The binder in this tutorial covers a patch of helices and loops on a peptidoglycan-binding domain-containing protein from Salegentibacter, a surface that mixes charged, polar and hydrophobic side chains. The binder is an antibody Fv. All structures and binding effects here are computed by a model, not measured.

Target: MPTTKISFSKKILKRGDTGEDVVYLQDALKILDFDCGTSDGKFGPMTERALKEFQATNMDLAVTGIFDKDSRENMANVLNSD

Starting design: VH: EVQLVESGGGLIQPGGSLRLSCVVSGFTFKSLALSWIRQAPGKGLEWVSVITLDGDTKYADSVKGRFTISRDSSQNTLYLQMNSLRAEDTAVYYCARLRSDKNAWGQGTLVTVSS VL: DIQMTQSPSPLSASVGDRVTITCQASQDVEDLLNWYQQKPGKAPKLLIHDASKLKAGVPSRFSGSGSGTDFTFTISSLQPEDIATYYCQQFYSVSSTFGGGTKVEIK

In silico complex, binder last:
């Protein structure tokens, strides 16, 4: 079945950020089994930790807890792969 | 809860080949980074190989060029193809999910390389 | 790869003793470090994750501390059932390497 490719806003997201972009990141992390708690749109300690764990399981990502361009592209690629 | 079950171990002569399998259940395979870990008799745990979420692979220096990790998502199975086996490859081989609180291990499968 | 140096190995102690095991990483791994217990013939069992967080169901006599390169695992009062080999393991890198292990025995 064809599927819509998942993409993210080009915003860099980090601890302290809020908004719908953070909700989307939080939902994506949970799809990949990284626990960030409720998708509340608040980039808190749980979201930062979940993102660090995602980054640590990938060869090309720095473990920063910052949702930068490289992390965004890698996560989209993982979500869109078969 | 992810469950992992290894198979394919056995007795093989030096220079031989074996393929290990690890069947994954309890979660979708594409969402997992999985590793092979081995333990020689009476020795410690040694990381062998990983396949990442996006399908990249990495190997310990001791097995590079001889071992290949792969996965088949349609079968929920991780593989380790082991070629040019040596006596020092004798070990129990575990497949494992080496995450923080999402940690999981199989029970292991024994590979014995002996003439 | 990140080398994990674990000490002591082996370790003998009496029931009720405080047991301390250390693990040193060759580079900064933040707090992305696990501690395992392994008994003969069984797969390793996770006790402590993220350097200091006790896995649910693990007795409170087990604890961990540290970050960066220096980590400590403690059994506050050694019990007979704690005879096992203990390993640290970093997951900062995809090459998730282990310490050499510490075999704990009752003397």
């Amino acid at each position: 079945m064809p599927t819509t490719k998942i993409s993210f806003s080009k915003k860099i997201l980090k601890r302290g950020d809020t908004g719908e972009d953070v909700v989307y990141l939080q939902d994506a992390l949970k799809i990949l089994d990284f626990d960030c708690g409720t998708s509340d749109g608040k980039f808190g300690p749980m979201t930062e930790r979940a993102l660090k764990e995602f980054q640590a399981t990938n060869m090309d990502l720095a473990v920063t807890g910052i949702f930068d361009k490289d992390s965004r592209e890698n996560m989209a690629n993982v979500l869109n792969s078969d | 809860e992810v469950q992992l079950v290894e198979s394919g171990g056995g007795l093989i002569q030096p220079g031989g080949s074996l393929r290990l399998s690890c069947v994954v259940s309890g979660f979708t395979f594409k969402s997992l980074a999985l590793s092979w870990i081995r333990q020689a008799p009476g020795k410690g745990l040694e990381w062998v190989s990983v396949i990442t979420l996006d399908g990249d692979t990495k190997y310990a220096d001791s097995v590079k060029g001889r071992f290949t990790i792969s996965r088949d998502s349609s079968q929920n199975t991780l593989y380790l193809q082991m070629n040019s086996l040596r006596a020092e490859d004798t070990a129990v081989y575990y497949c494992a999910r080496l995450r923080s609180d999402k940690n999981a291990w199989g029970q292991g499968t024994l590979v014995t390389v002996s003439s | 790869d990140i080398q994990m140096t674990q000490s002591p190995s082996p370790l003998s102690a009496s029931v009720g003793d405080r047991v301390t095991i250390t693990c040193q990483a060759s580079q900064d791994v933040e707090d992305l470090l696990n501690w395992y217990q392994q008994k003969p013939g069984k797969a390793p069992k996770l006790l402590i994750h993220d350097a200091s967080k006790l896995k649910a169901g693990v007795p409170s006599r087990f604890s961990g501390s540290g970050s960066g390169t220096d980590f400590t695992f403690t059994i506050s009062s050694l019990q007979p059932e704690d005879i096992a080999t203990y390993y640290c393991q970093q997951f900062y890198s995809v090459s998730s390497t282990f310490g050499g292990g510490t075999k704990v025995e009752i003397k």

The prefixes H: and L: mark the binder's heavy and light chains, each numbered sequentially, and residues without a prefix belong to the target. Each design is built on and compared with the reference, the best design so far, which at first is the starting design.

## Design 1

Q: True or false: L:p.Tyr92Ile with L:p.Val94Trp strengthens predicted binding.

A: False; predicted binding gets far weaker. In the reference's CDR-L3, L:Tyr92 rests on Val63, and L:Val94 on Thr57, Asn58 and Met59. The model cannot place the variant reliably, so its contacts are unknown. Losing the tyrosine ring or crowding in a tryptophan could be responsible.

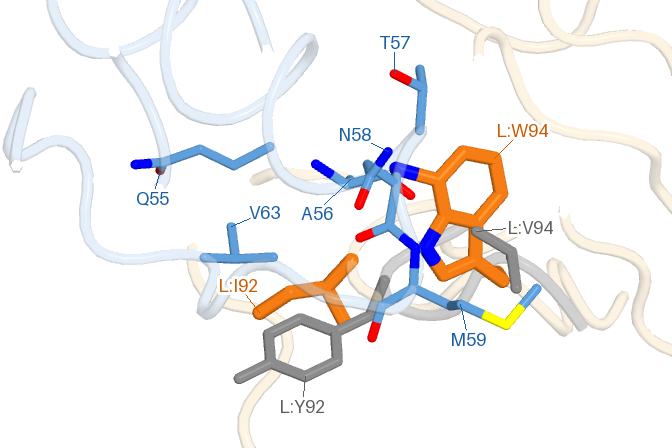
L:p.Val94Trp and L:p.Tyr92Ile near Thr57, Met59 and Val63, with old side chains gray, new ones orange and target residues blue. Throughout, dashed lines are the polar contacts of just the one model drawn; the discussion ignores those that don't recur across predictions.

## Design 2

Q: Is predicted binding better after H:p.Arg99Glu and L:p.Asp31Glu, or not?

A: Not. It's far worse, and no dependable pose emerges. H:Arg99 in CDR-H3 had hydrogen-bonded to the Asp33 backbone, lain against Phe34 and formed a salt bridge with Glu53. Glutamate is plausibly repelled between those acids. L:Glu31 keeps the charge that paired with Arg49, though its extra length may also matter.

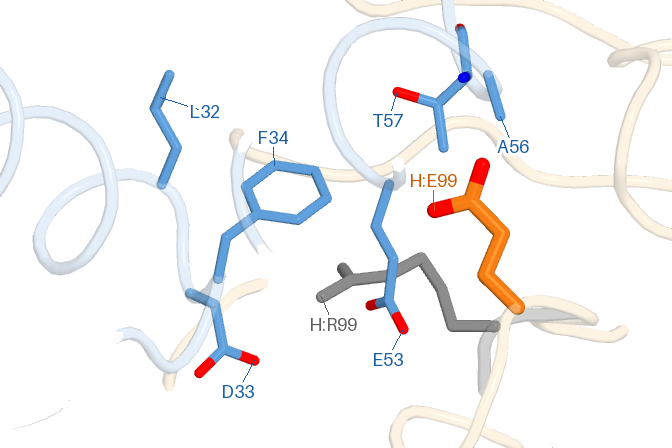
H:p.Arg99Glu, laid onto the earlier design's pose, near Asp33, Phe34 and Glu53.

## Design 3

Q: Is H:p.Leu53Phe with L:p.Tyr92Asp neutral for predicted binding?

A: No, it's strongly detrimental, and the pose is again uncertain. H:Leu53 in CDR-H2 had nestled among Phe34, Phe54 and Val78, where a rigid ring may not fit. Aspartate is also a poor substitute for tyrosine against hydrophobic Val63.

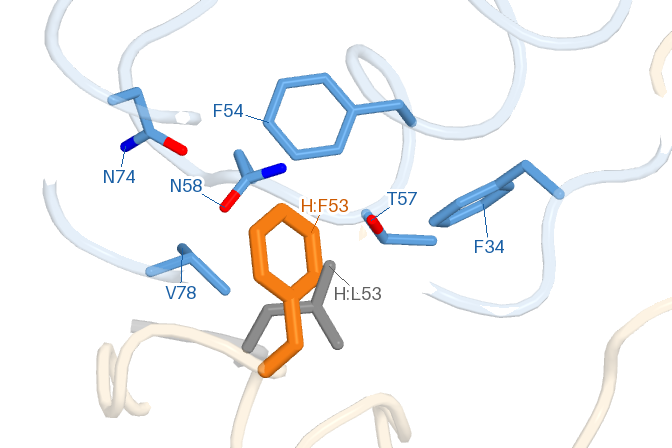
H:p.Leu53Phe, laid onto the earlier design's pose, near Phe34, Phe54 and Val78.

## Design 4

Q: Estimate whether H:p.Phe27Tyr with L:p.Asp31Trp improves, impairs or maintains binding.

A: It is predicted to improve binding. H:Tyr27 in CDR-H1 keeps the contact with Asp33 and adds a hydrogen bond to the Ile31 backbone. L:Trp31 in CDR-L1 trades the Arg49 salt bridge for packing against Arg49 and Lys52, whose long side chains suit an aromatic face. Either could supply the gain, and both enter the reference.

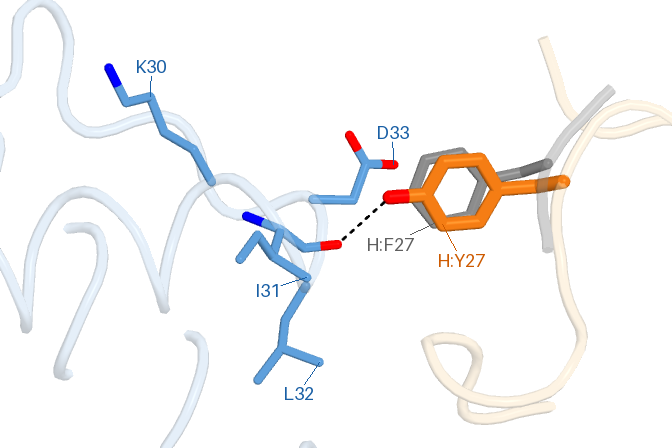
H:p.Phe27Tyr beside Ile31 and Asp33.

## Design 5

Q: Does H:p.Thr52Asn with L:p.Trp31Asp improve predicted binding, or is it a liability?

A: It's a large liability. H:Thr52 had leaned on Met59, whereas asparagine, lacking the methyl group, only grazes Thr57, Asn58 and Met59. L:Asp31 regains the Arg49 salt bridge but gives up the tryptophan's packing. Looser contact at either site could explain the drop.

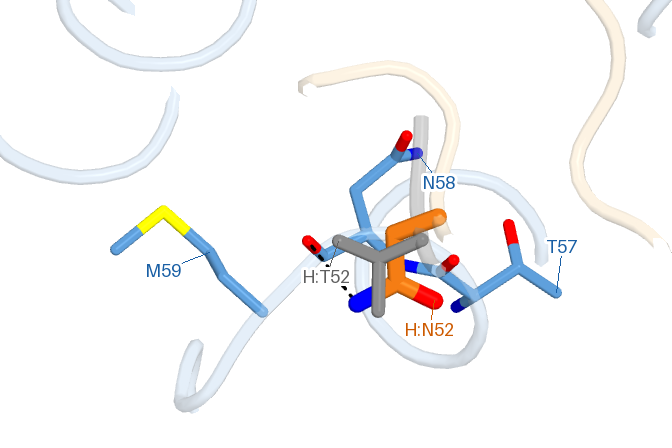
H:p.Thr52Asn beside Thr57, Asn58 and Met59.

## Design 6

Q: True or false: H:p.Asp54Asn with L:p.Leu32Phe would cost some predicted binding.

A: False; predicted binding rises. L:Leu32 had only brushed Glu53 and Val63, while phenylalanine spreads across Lys52, Glu53, Ala56 and Val63, apparently filling unused space. H:Asn54 keeps the hydrogen bond to Asn74, and now touches Val78 and bonds to its backbone. Although H:Ser100 loses its bond to Glu53, the pair comes out ahead and joins the reference.

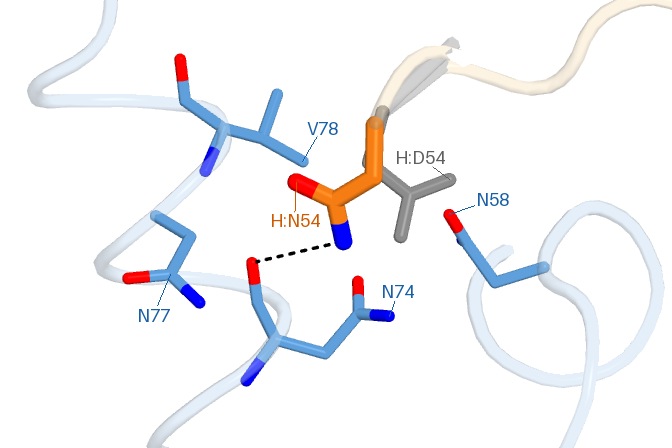
H:p.Asp54Asn near Asn74 and Val78.

## Design 7

Q: True or false: H:p.Asn54Gln with L:p.Val94Gly strengthens predicted binding.

A: False; predicted binding gets weaker. H:Gln54 bonds to Asn58 and Asn74 and still touches Val78, though no longer through the backbone bond. Glycine removes the side chain that covered Thr57, Asn58 and Met59 and may loosen CDR-L3, making it the likelier cause.

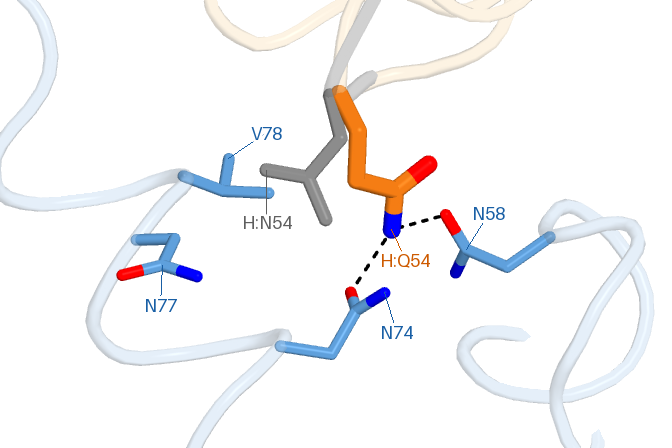
H:p.Asn54Gln among Asn58, Asn74 and Val78.

## Design 8

Q: Is predicted binding better after L:p.Trp31Asp and L:p.Val94Pro, or not?

A: Better, yes, and both replacements pass into the reference. L:Asp31 swaps packing on Arg49 for the salt bridge. L:Pro94 gives up Thr57 but holds Asn58 and Met59, and its ring may steady the loop. H:Thr52 also gains contact with Met59, and L:Phe32 with Arg49. Since the same aspartate appears in design 5, H:Asn52 now looks the more probable source of that loss.

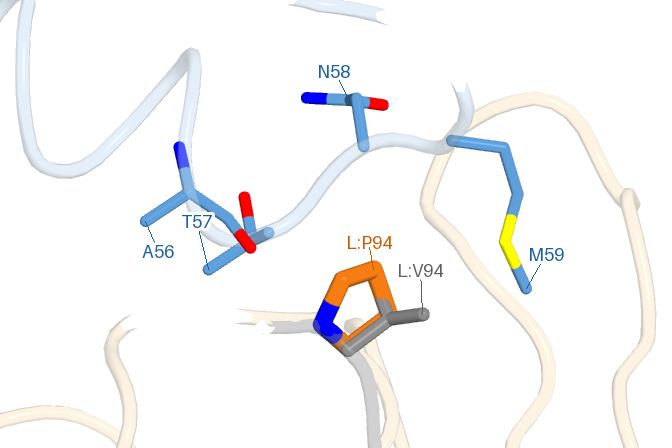
L:p.Val94Pro beside Asn58 and Met59.

## Design 9

Q: Is H:p.Leu53Phe with L:p.Pro94Ile neutral for predicted binding?

A: No, it's detrimental. H:Phe53 loses the leucine's contacts with Phe34 and Phe54 and lies against Val78 and Ser81, suggesting that the ring cannot enter the hydrophobic recess. L:Ile94 keeps Met59 but exchanges Asn58 for Thr57, and may share the blame.

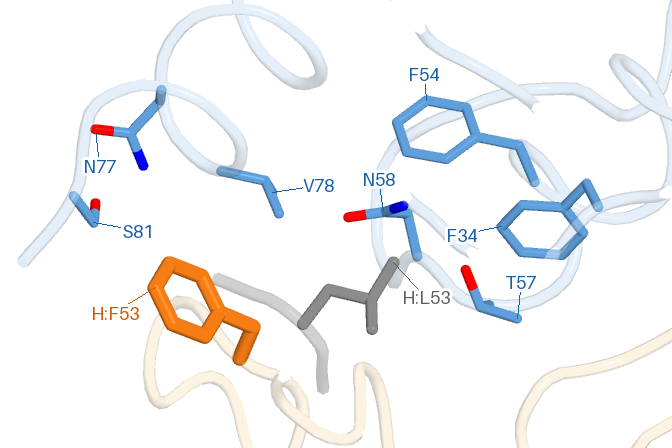
H:p.Leu53Phe with Phe34, Phe54, Val78 and Ser81.

## Design 10

Q: Estimate whether H:p.Tyr27Asp with H:p.Arg99Met improves, impairs or maintains binding.

A: It is predicted to maintain binding, so the reference stays. H:Met99 loses the bond to the Asp33 backbone but preserves the arginine's packing on Phe34 and Thr57. A long side chain that is not acidic may be enough here. H:Asp27 lets go of Asp33, perhaps offset by H:Phe29 moving against that residue and H:Lys30 against Leu32.

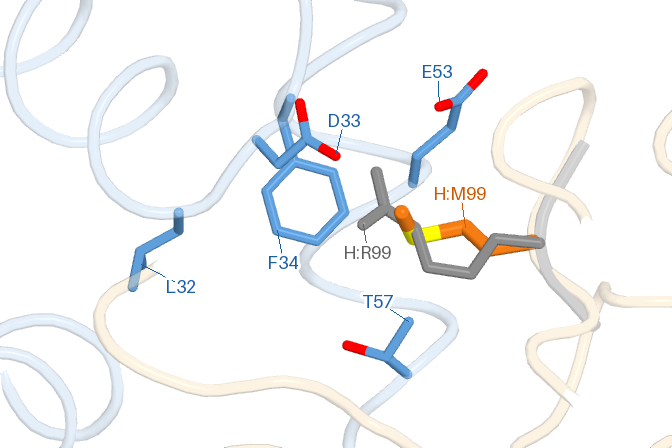
H:p.Arg99Met near Asp33, Phe34 and Thr57.

## Design 11

Q: Does H:p.Thr52Asp with H:p.Thr57Phe improve predicted binding, or is it a liability?

A: Neither; it's neutral, and is not kept. H:Asp52 retains contact with Met59, bonds to its backbone and reaches Asn58, so a polar residue seems acceptable if it stays engaged. H:Phe57 skims Met59 just as threonine did. New hydrogen bonds from H:Leu53 and H:Asn54 bring no net gain.

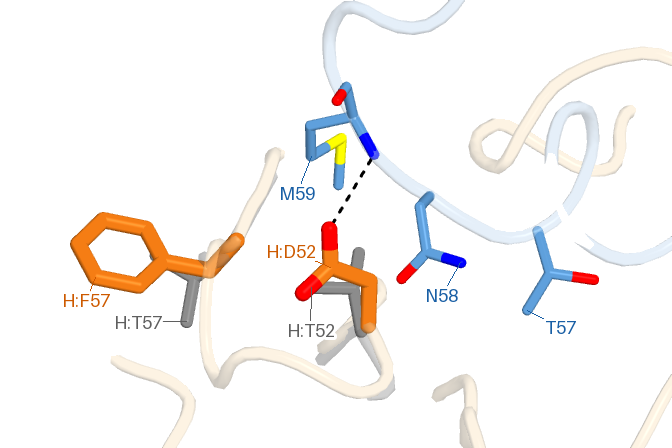
H:p.Thr52Asp and H:p.Thr57Phe near Asn58 and Met59.

## Design 12

Q: True or false: H:p.Tyr27Phe with H:p.Asn54Asp would cost some predicted binding.

A: False; predicted binding is retained, and the reference stands. H:Phe27 loses steady contact with Asp33. H:Asn54 sits only loosely against the target in this reference, while aspartate bonds to Asn58 and Asn74. The effects may cancel, or both may be small.

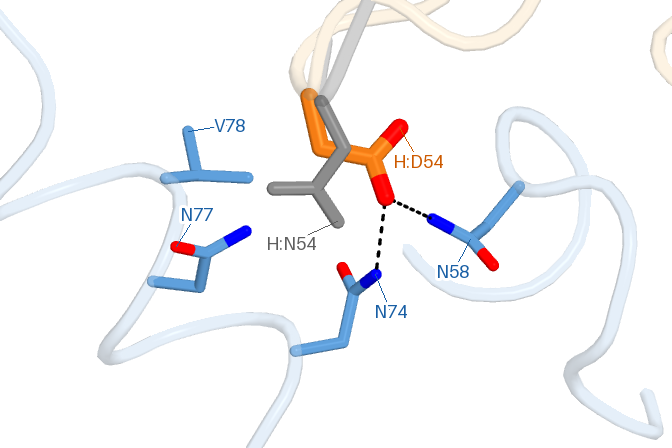
H:p.Asn54Asp near Asn58 and Asn74.

## Design 13

Q: True or false: H:p.Asn54Asp with L:p.Lys55Gln strengthens predicted binding.

A: False; predicted binding is essentially unchanged, and neither is adopted. H:Asp54 again bonds to Asn58 and Asn74, while neither lysine nor glutamine at L:55 in CDR-L2 engages the target. Aspartate and asparagine thus look interchangeable at H:54, which points to L:Phe32 as the probable gain in design 6.

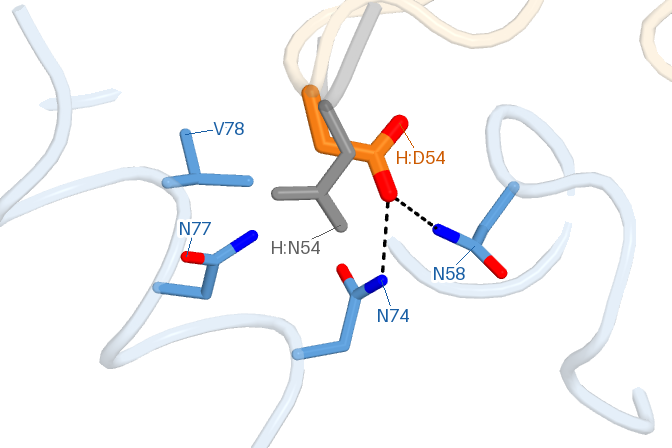
H:p.Asn54Asp with Asn58, Asn74, Asn77 and Val78.

## Design 14

Q: Is predicted binding better after H:p.Tyr27Lys and L:p.Phe32Asn, or not?

A: Not. It's far worse. Small, polar L:Asn32 abandons the whole patch that phenylalanine covered, from Arg49 to Val63, which is probably the main cost. H:Lys27 and H:Arg99 gain salt bridges to Asp33, but H:Lys102 loses its own, and the reshuffling does not compensate.

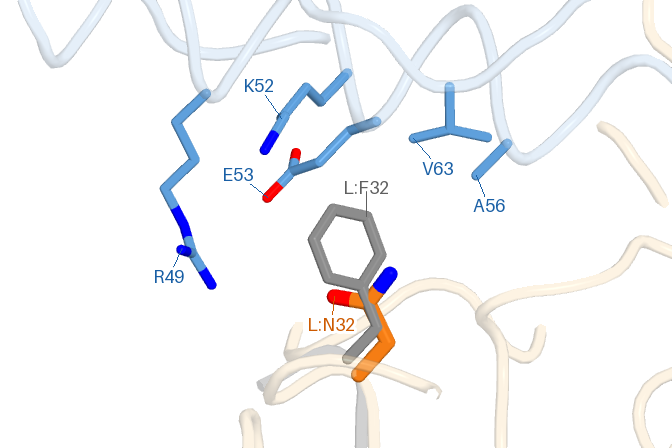
L:p.Phe32Asn facing Arg49, Lys52, Glu53, Ala56 and Val63.

## Design 15

Q: Is L:p.Asp31Tyr with L:p.Pro94Thr neutral for predicted binding?

A: No, it's detrimental. L:Tyr31 lies against Arg49 in place of the salt bridge. L:Thr94 keeps Asn58 and Met59 and adds Thr57, so lost contact at that position is no explanation. Tryptophan was tolerated at L:31, which hints that proline's rigidity is missed, though the two effects are not separated.

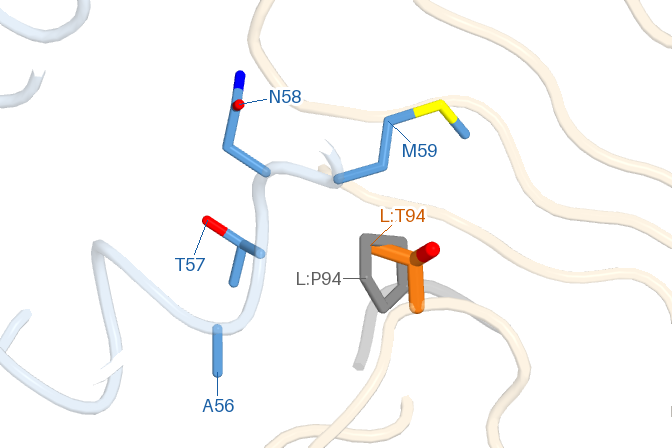
L:p.Pro94Thr beside Thr57, Asn58 and Met59.

## Design 16

Q: Estimate whether H:p.Lys102Tyr with L:p.Pro94Phe improves, impairs or maintains binding.

A: It is predicted to impair binding severely. H:Tyr102 in CDR-H3 touches Asp33 and Asp35 but cannot replace lysine's salt bridge to Asp33. L:Phe94 keeps Met59 and makes a backbone hydrogen bond with Ala56, yet leaves Asn58, and H:Thr52 comes off Met59. Lost charge and added bulk may both contribute.

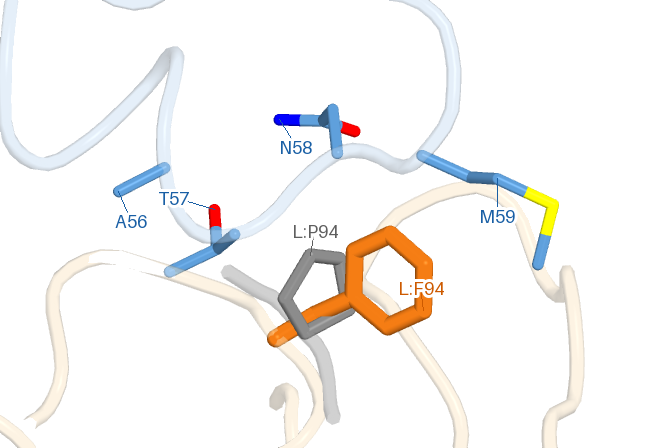
L:p.Pro94Phe near Ala56, Asn58 and Met59.

## Design 17

Q: Does H:p.Thr57Ile with L:p.Phe91Leu improve predicted binding, or is it a liability?

A: It's a liability. H:Ile57 grazes Met59 as before, and L:Leu91 keeps a faint contact with Ala56 while losing one with Arg49. Such small changes hardly explain the result. The effect may be indirect, since CDR-H3 shifts, taking H:Arg99 off Thr57 and bringing H:Asp101 near the like-charged Glu53.

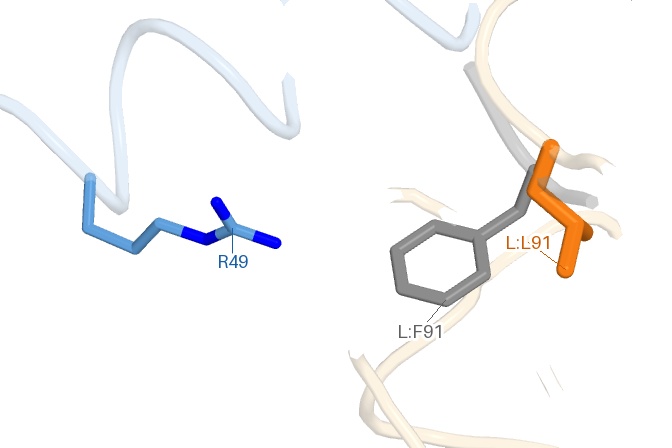
L:p.Phe91Leu near Arg49.

## Design 18

Q: True or false: L:p.Phe32Leu with L:p.Tyr92Trp would cost some predicted binding.

A: True, the model expects a loss. L:Trp92 rests on Val63 as tyrosine did, but L:Leu32 only skims Arg49, Ala56 and Val63 and no longer reaches Lys52 or Glu53. Hydrophobicity alone seems insufficient at L:32 without the breadth of a ring.

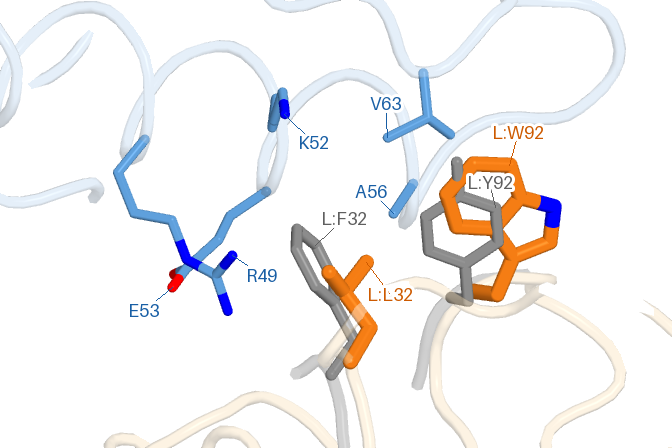
L:p.Phe32Leu and L:p.Tyr92Trp near Arg49, Ala56 and Val63.

## What the target wants

The overall best is design 8, predicted to bind far better than the start and with a confidently modelled interface. It carries H:p.Phe27Tyr, H:p.Asp54Asn, L:p.Leu32Phe and L:p.Val94Pro.

Final design: VH: EVQLVESGGGLIQPGGSLRLSCVVSGYTFKSLALSWIRQAPGKGLEWVSVITLNGDTKYADSVKGRFTISRDSSQNTLYLQMNSLRAEDTAVYYCARLRSDKNAWGQGTLVTVSS VL: DIQMTQSPSPLSASVGDRVTITCQASQDVEDFLNWYQQKPGKAPKLLIHDASKLKAGVPSRFSGSGSGTDFTFTISSLQPEDIATYYCQQFYSPSSTFGGGTKVEIK

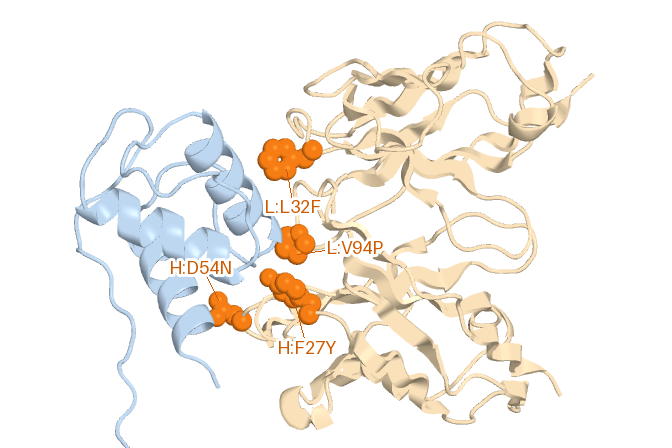
The whole final complex, with the target pale blue, the binder pale orange and side chains that differ from the start as orange spheres.

Because the replacements come in pairs, preferences at single positions are inferred. The predictions favor a broad aromatic ring at L:32, over the helix from Arg49 to Ala56, and leucine at H:53 among Phe34, Phe54 and Val78. They favor compact, rigid proline at L:94 against Asn58 and Met59, supported by a residue at H:52 that stays on Met59 and by tyrosine at L:92 on Val63.

Complementary charges surround this packing. H:Arg97 and H:Lys102 meet Asp33, L:Glu30 meets Lys52, and L:Asp31 and L:Asp50 meet Arg49, although tryptophan also serves at L:31. H:99 appears to need a long side chain, arginine or methionine, against Phe34 and Thr57. There is more freedom at H:27, and H:54 accepts asparagine or aspartate.

The predictions argue against glutamate at H:99, phenylalanine at H:53, asparagine at H:52, smaller side chains at L:32, and glycine or bulky residues at L:94. They also caution against giving up H:Lys102 or L:Phe91. On this surface, they favor keeping the hydrophobic patches snugly covered over adding hydrogen bonds.